The target is an anti-sigma factor antagonist from Acidobacteriota.

Target sequence: MGEIVSISGRVAIDTSSRMRDRLADALRSKPDALTIDLTQVDYMDTSGLATLIEAMRLARQQNTELLLRGVQEQPRYLLRVSDLDRVFPIEEDAKP

Starting nanobody and first template, numbered sequentially: QVQLVESGGGLVQAGASLRLSCAASGSTFDFGDYSMGWYRQAPGKQRELVAAITPLGKVTNYADSVKGRFTISRDRAKNMVYLQMNSLKPEDTAVYYCNFGNPLSGRPGDSWGQGTQVTVSS

The two are predicted to dock like this:
């Protein structure tokens, strides 16, 4: 059974602990998959990235697939320059 | 740097099955953390993604033309990815490649292996 967590606003050093707690809560039920919906996230810095990596490691320890959805331009660029767009499965929006 | 080796292709009749295998060369690179995909390229056509699988194998996606006939799978311990191809049609004739591949998103790696030829005769 899959879980979806929608994040909004900035994901940076002052807000990333809130995202961490929400992701940890969603992972507590040990779903088969957790999708992080970033559609409403227009900015992410390296603390946000670290929070995603931490969540992915925790998810994999409990056999939960972690996926990203709705990755906007700036967060997508951040993932790409760090080569993490190949590590995180990114769910594309509607088919072209 | 990263070398992918495809195998399992061949010449078969329509309706037959084949199982393709994808291995990384014995380097330090581990595919287990990445979504992987099978691509195919027929003569004169663009390379297309036909199937992809997430790192833990829990999410897969298929091109419409192969749904219900092809099954992608992986063995993370052996660093292997497979494509089971059933009910093969002449339209499936192509060179098949594995690479990074995410039906959800992502981009293939810059380097391709030699691929494995699948030829389906009517």
């Amino acid at each position: 059974m899959g879980e979806i967590v929608s994040i909004s606003g900035r994901v940076a050093i002052d807000t990333s602990s809130r995202m961490r707690d929400r992701l940890a809560d969603a992972l507590r039920s040990k779903p088969d998959a957790l999708t992080i919906d970033l559609t409403q996230v227009d900015y992410m810095d390296t603390s946000g990235l670290a929070t995603l990596i931490e969540a992915m490691r925790l998810a994999r320890q409990q056999n939960t697939e972690l996926l990203l959805r709705g990755v906007q331009e700036q967060p997508r660029y951040l993932l790409r320059v760090s080569d993490l767009d190949r590590v995180f499965p990114i769910e594309e929006d509607a088919k072209p | 740097q990263v070398q992918l080796v495809e195998s399992g292709g061949g010449l078969v009749q329509a309706g037959a099955s084949l199982r393709l295998s994808c291995a990384a060369s014995g380097s330090t690179f581990d595919f287990g953390d990445y979504s992987m995909g099978w691509y195919r390229q027929a003569p004169g056509k663009q390379r297309e993604l036909v199937a992809a699988i997430t790192p833990l194998g829990k999410v897969t996606n298929y091109a419409d033309s192969v749904k219900g006939r092809f099954t992608i799978s992986r063995d993370r311990a052996k660093n292997m990815v497979y494509l089971q191809m059933n009910s093969l049609k002449p339209e499936d004739t192509a060179v098949y490649y594995c690479n990074f591949g995410n039906p959800l998103s992502g981009r293939p790696g810059d380097s391709w292996g030699q691929g494995t030829q699948v030829t389906v005769s009517s």

All structures and changes in binding described here are predictions, not measurements.

## Variant 1

What does L104Y do in the binder's CDR3 loop?

It is predicted to be harmless but no help, so the template stays. Leu104 lies against the target's Ile90 and Glu91. Tyrosine also reaches Glu92, but that extra contact brings no evident benefit.

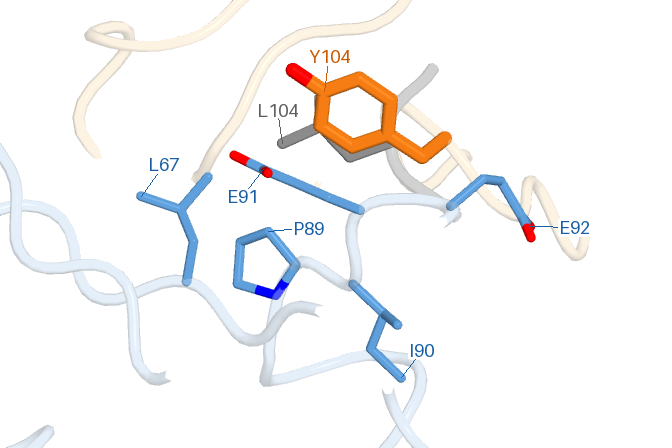
L104Y near the target's Ile90, Glu91 and Glu92, with the old side chain gray, the new one orange and target residues blue. In every panel, a dashed line is a polar contact in that particular model; the text counts only contacts that most of the models share.

## Variant 2

How does the binder fare with Y34A in CDR1 and L56Y in CDR2?

It ranks far worse, and both substitutions are dropped. In the template, Tyr34 rests on the target's Arg86 and Val87, while Leu56 fits against Arg60, Asn63, Thr64 and Glu65. The variant cannot be placed reliably on the target, and either change could be responsible.

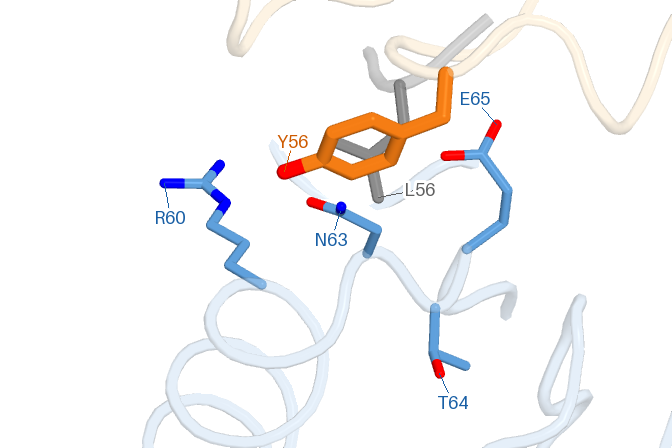
L56Y with the target's Arg60, Asn63, Thr64 and Glu65.

## Variant 3

What happens with tryptophan in CDR3, L104W?

The variant outperforms the template in silico and replaces it. Trp104 keeps the target's Ile90 and trades Glu91 for Glu92, while the binder's Phe100 leaves the target's Arg86. The broad ring may cover this surface better, though the contacts alone do not explain why it surpasses tyrosine.

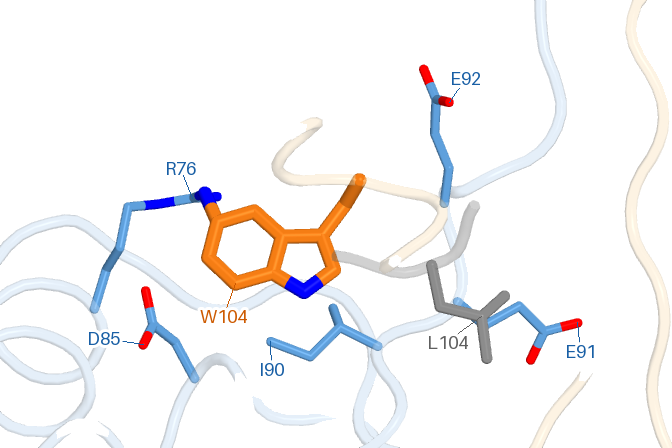
L104W, with the old binder laid onto the new pose, near the target's Ile90, Glu91 and Glu92.

## Variant 4

What is the effect of P55E in CDR2?

It is predicted to be harmful and is not kept. Pro55 nestles against the target's Arg60 and Pro89. Glutamate gives up that packing for a salt bridge to Arg60, which apparently cannot make up for the ring's fit or rigidity.

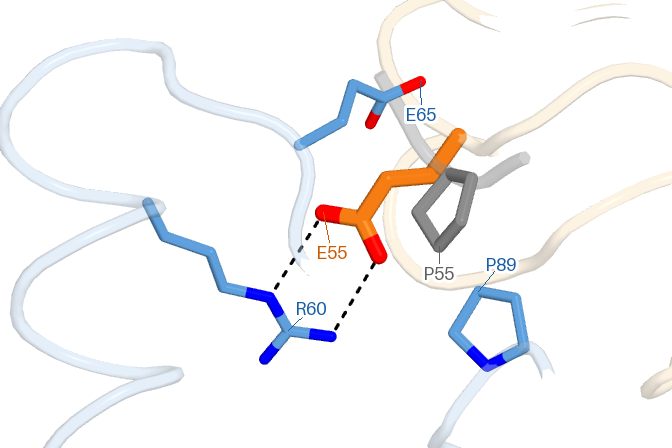
P55E with the target's Arg60, Glu65 and Pro89.

## Variant 5

How does D33T in CDR1 compare with the template?

It is expected to be a stronger binder and becomes the template. Asp33 forms a salt bridge and a backbone hydrogen bond with the target's Arg60, and threonine retains only the hydrogen bond. The charge pair seems dispensable, perhaps because it barely repays the cost of shedding water.

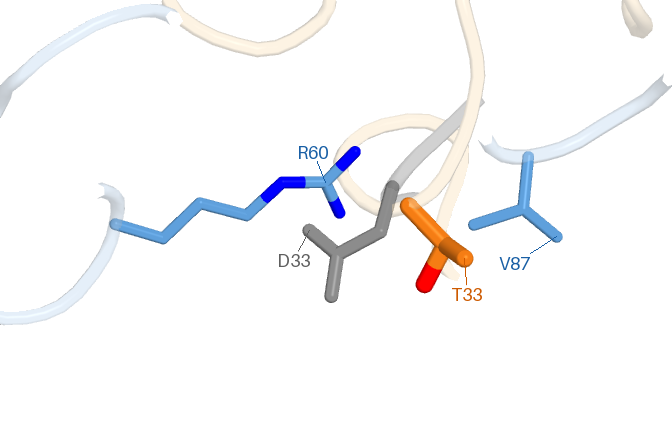
D33T with the target's Arg60 and Val87.

## Variant 6

What follows from combining K58W in CDR2 with D110S in CDR3?

The pair underperforms badly in silico and is discarded. Trp58 preserves the hydrogen bonds to the target's Asn63 and Glu65 but lacks lysine's salt bridge to Asp32. Ser110 loses aspartate's bridge to the target's Arg86, and the binder's Tyr34 slips off Val87. The lost charge pairs may matter, but their effects cannot be separated.

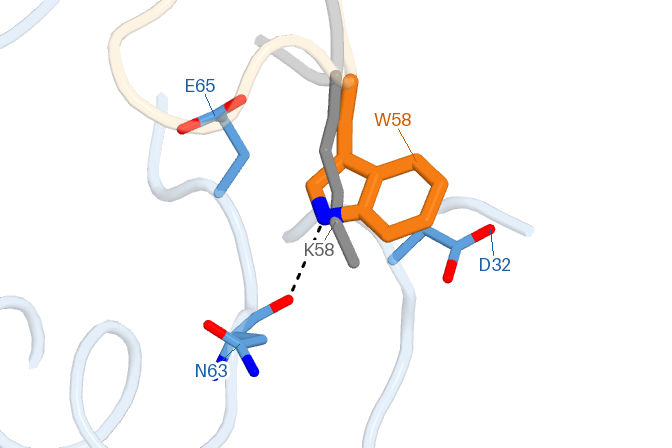
K58W with the target's Asp32, Asn63 and Glu65.

## Variant 7

Where does V59Y in CDR2 rank?

It ranks about level, leaving the template unchanged. Val59 touches the target's Leu67, and tyrosine extends to Ala33 and Glu65 as well. Other contacts form, but the binder's Asn102 loses its hydrogen bonds to the target backbone and Asp110 loses its salt bridge, so gains and losses may cancel.

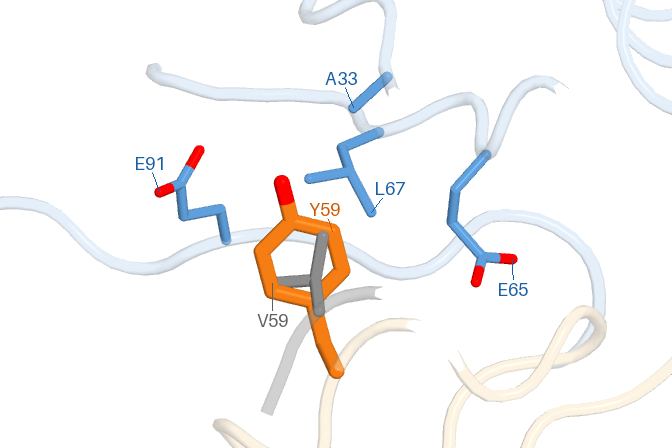
V59Y with the target's Ala33, Glu65, Leu67 and Glu91.

## Variant 8

What if V59Y is paired with S35G in CDR1?

This variant ranks better, and both substitutions enter the template. Tyr59 again spans the target's Ala33, Glu65 and Leu67. Ser35 only grazes the target's Pro89, and Gly35 only grazes Arg86. Since V59Y alone is neutral, glycine appears to make the difference, by itself or with tyrosine, possibly by letting nearby loops settle.

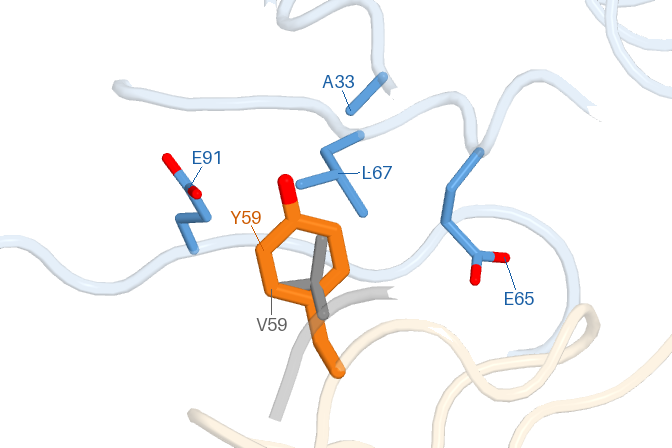
V59Y, made alongside S35G, with the target's Ala33, Glu65, Leu67 and Glu91.

## Variant 9

How does W104M affect CDR3?

The result is expected to be a weaker binder, so tryptophan stays. In the current template, Trp104 covers the target's Leu67, Pro89, Glu91 and Glu92. The slimmer methionine reaches only Leu67 and Glu91, suggesting that this patch rewards a broad side chain.

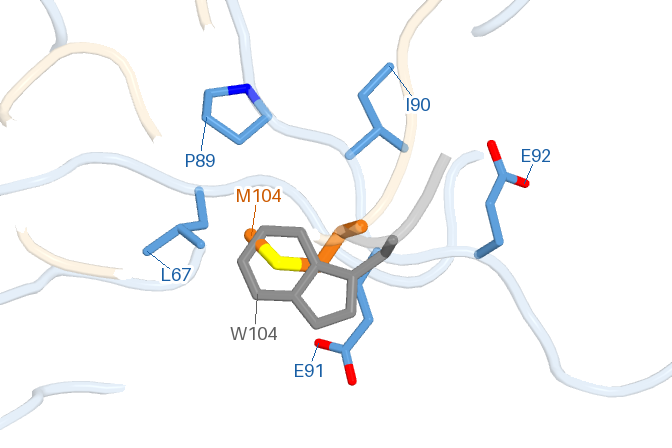
W104M with the target's Leu67, Pro89, Glu91 and Glu92.

## Variant 10

What does P108D do in CDR3?

It is predicted to be very harmful and is rejected. The backbone of Pro108 hydrogen-bonds to the target's Arg86, whereas aspartate hardly touches that residue despite its opposite charge. The binder's Tyr34 and Phe100 also lose their packing on Arg86, hinting that proline organizes the surrounding interface.

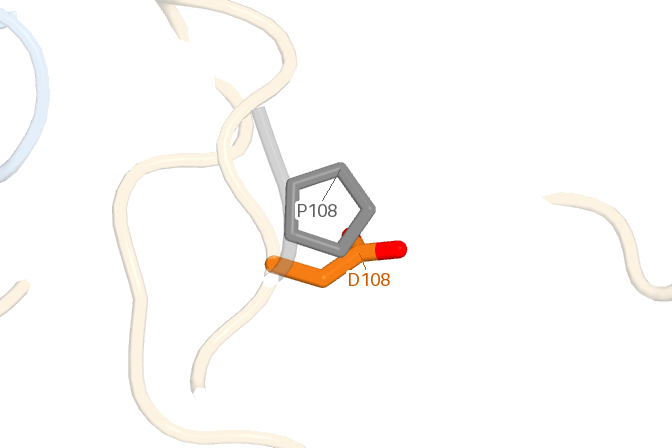
P108D, with no target residue close enough to be drawn.

## Variant 11

And what about P108W at the same position?

It too ranks far worse, and proline remains. Trp108 keeps the backbone hydrogen bond to the target's Arg86, but the binder's Arg107 loses its own, and Phe100 again comes away. Two very different replacements fare poorly, so proline's constraint on loop shape is probably what counts.

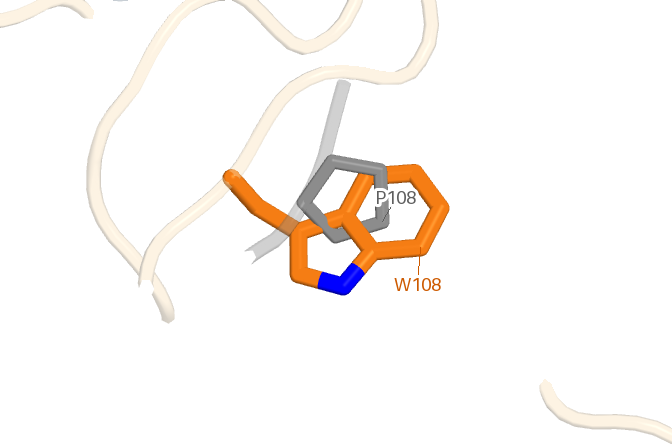
P108W, with no target residue near enough to show.

## Variant 12

How does the binder respond to R107A in CDR3?

It underperforms in silico, so arginine is retained. Arg107 forms salt bridges with the target's Asp83 and Asp85 and lies against Arg80 and Arg86. Alanine merely brushes Arg86, and the backbone bonds from binder positions 107 and 108 disappear. Arginine's interactions seem to outweigh repulsion from the nearby positive charges.

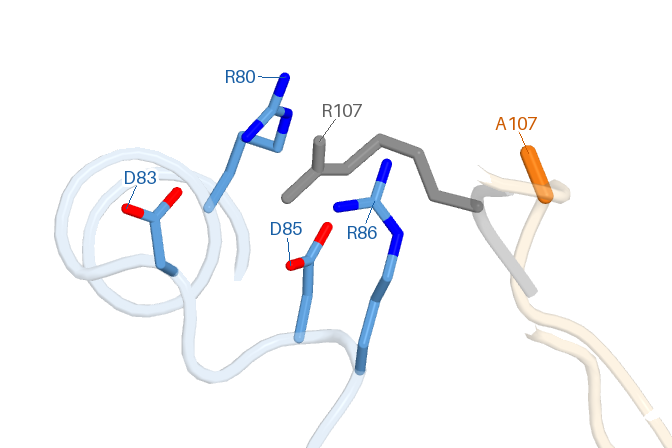
R107A with the target's Arg80, Asp83, Asp85 and Arg86.

## Variant 13

What comes of T54S in CDR2?

A much weaker binder is expected, and threonine stays. Both residues hydrogen-bond to and touch the target's Glu65, but only threonine reaches Pro89. Its methyl group probably fills a small gap there and may steady the loop.

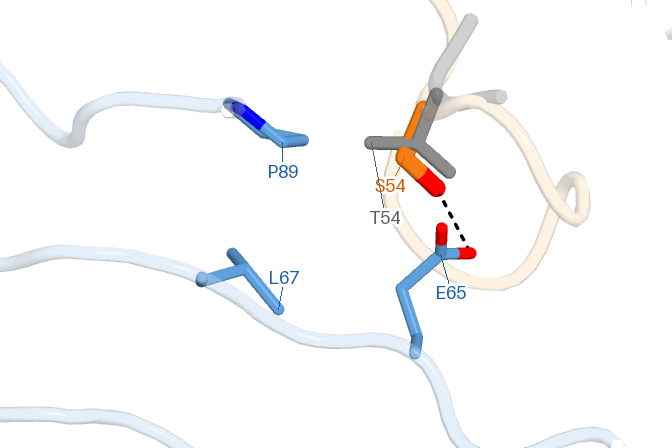
T54S with the target's Glu65, Leu67 and Pro89.

## Variant 14

How does F100Q in CDR3 compare?

It is predicted to make little difference and is not adopted. Phe100 rests on the target's Arg86, which glutamine scarcely touches. The binder's Asp110 regains its salt bridge to Arg86, and its framework Arg76 hydrogen-bonds to the target's Asn63, which may compensate.

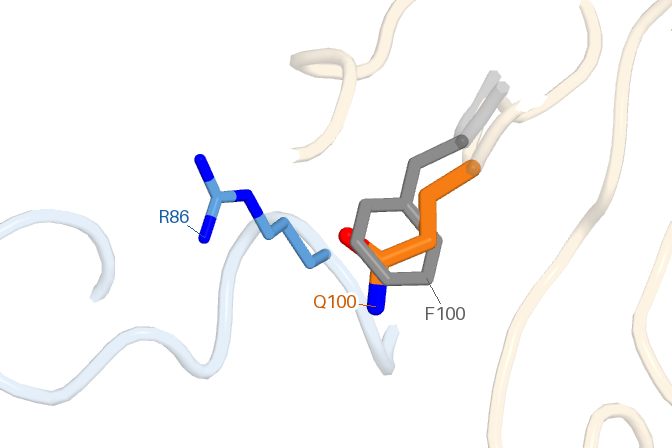
F100Q with the target's Arg86.

## Variant 15

What is the outcome of L56F in CDR2?

It ranks worse, so leucine is kept. Phenylalanine still meets the target's Arg60, Asn63 and Glu65 but misses Thr64. The binder's Thr33 also loses its backbone bond to Arg60, and Lys58 no longer packs against Asn63. A flat ring seems to fit here less well than branched leucine.

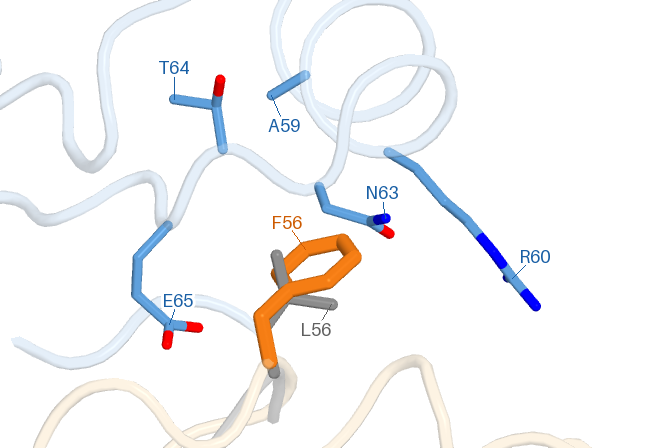
L56F with the target's Arg60, Asn63, Thr64 and Glu65.

## Variant 16

How do L56G in CDR2 and R107Y in CDR3 perform together?

They are predicted to be strongly harmful, and neither is kept. Gly56 and Tyr107 hold only their backbone hydrogen bonds, to the target's Glu65 and Arg86 respectively. The packing at both sites and arginine's salt bridges vanish, though how much each loss costs is unknown.

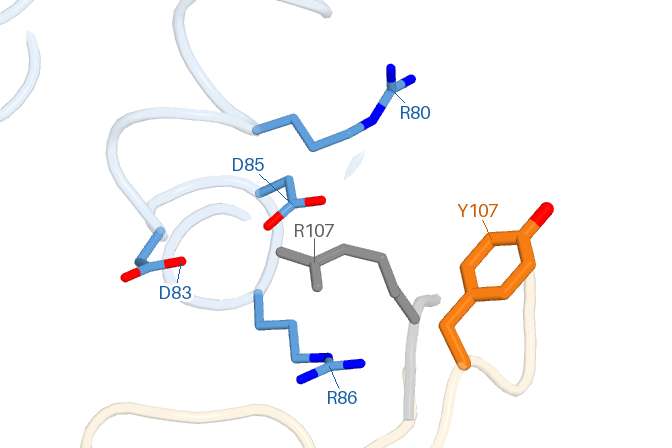
R107Y with the target's Arg80, Asp83, Asp85 and Arg86.

## Variant 17

What results from Y34S in CDR1 with R107K in CDR3?

The variant falls far below the template in silico and is set aside. Ser34 has no lasting contact where tyrosine covered the target's Arg86 and Val87, and the binder's Thr33 lets go of Arg60 and Val87. Lys107 stays positive but forms neither of arginine's salt bridges. Either substitution, or both, could drive the decline.

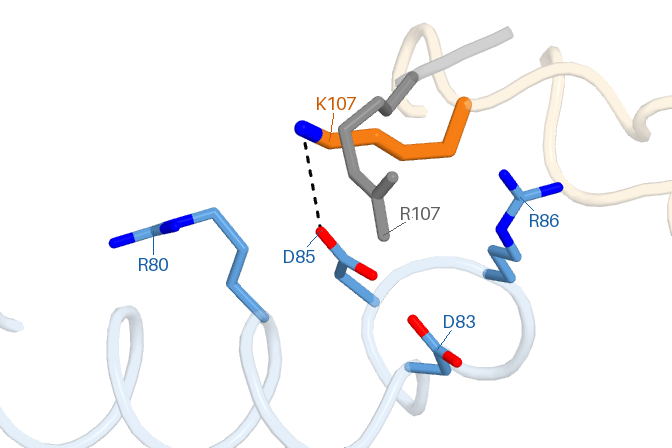
R107K with the target's Arg80, Asp83, Asp85 and Arg86.

## The final design

The best design is variant 8, carrying D33T, S35G, V59Y and L104W. It ranks far better than the starting nanobody, with a confidently predicted interface.

Final sequence: QVQLVESGGGLVQAGASLRLSCAASGSTFDFGTYGMGWYRQAPGKQRELVAAITPLGKYTNYADSVKGRFTISRDRAKNMVYLQMNSLKPEDTAVYYCNFGNPWSGRPGDSWGQGTQVTVSS

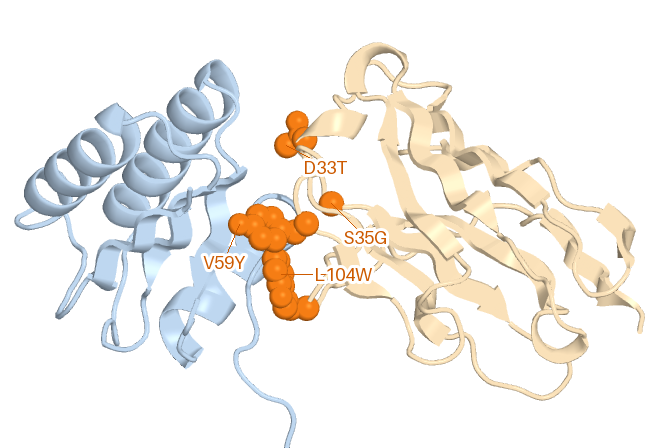
The final complex, with the target pale blue, the binder pale orange and side chains that differ from the start as orange spheres.

## What this target wants

In CDR2, the predictions favor a close fit around the target's Arg60, Glu65 and Pro89: threonine with its methyl group at binder position 54, proline at 55 and branched leucine at 56. In CDR3, they favor broad tryptophan at 104, arginine at 107 facing the target's Asp83 and Asp85, and proline at 108. In CDR1, neutral threonine is preferred to aspartate at 33, and glycine at 35 helps when paired with Tyr59.

The binder's Tyr34, on the target's Arg86 and Val87, and its Lys58, paired with Asp32, look worth preserving, although each is changed only alongside another substitution. Position 100 tolerates glutamine.

The predictions argue against trimming side chains that fit closely, placing an aromatic ring at 56, or replacing either interface proline with an acidic residue, even near a target arginine.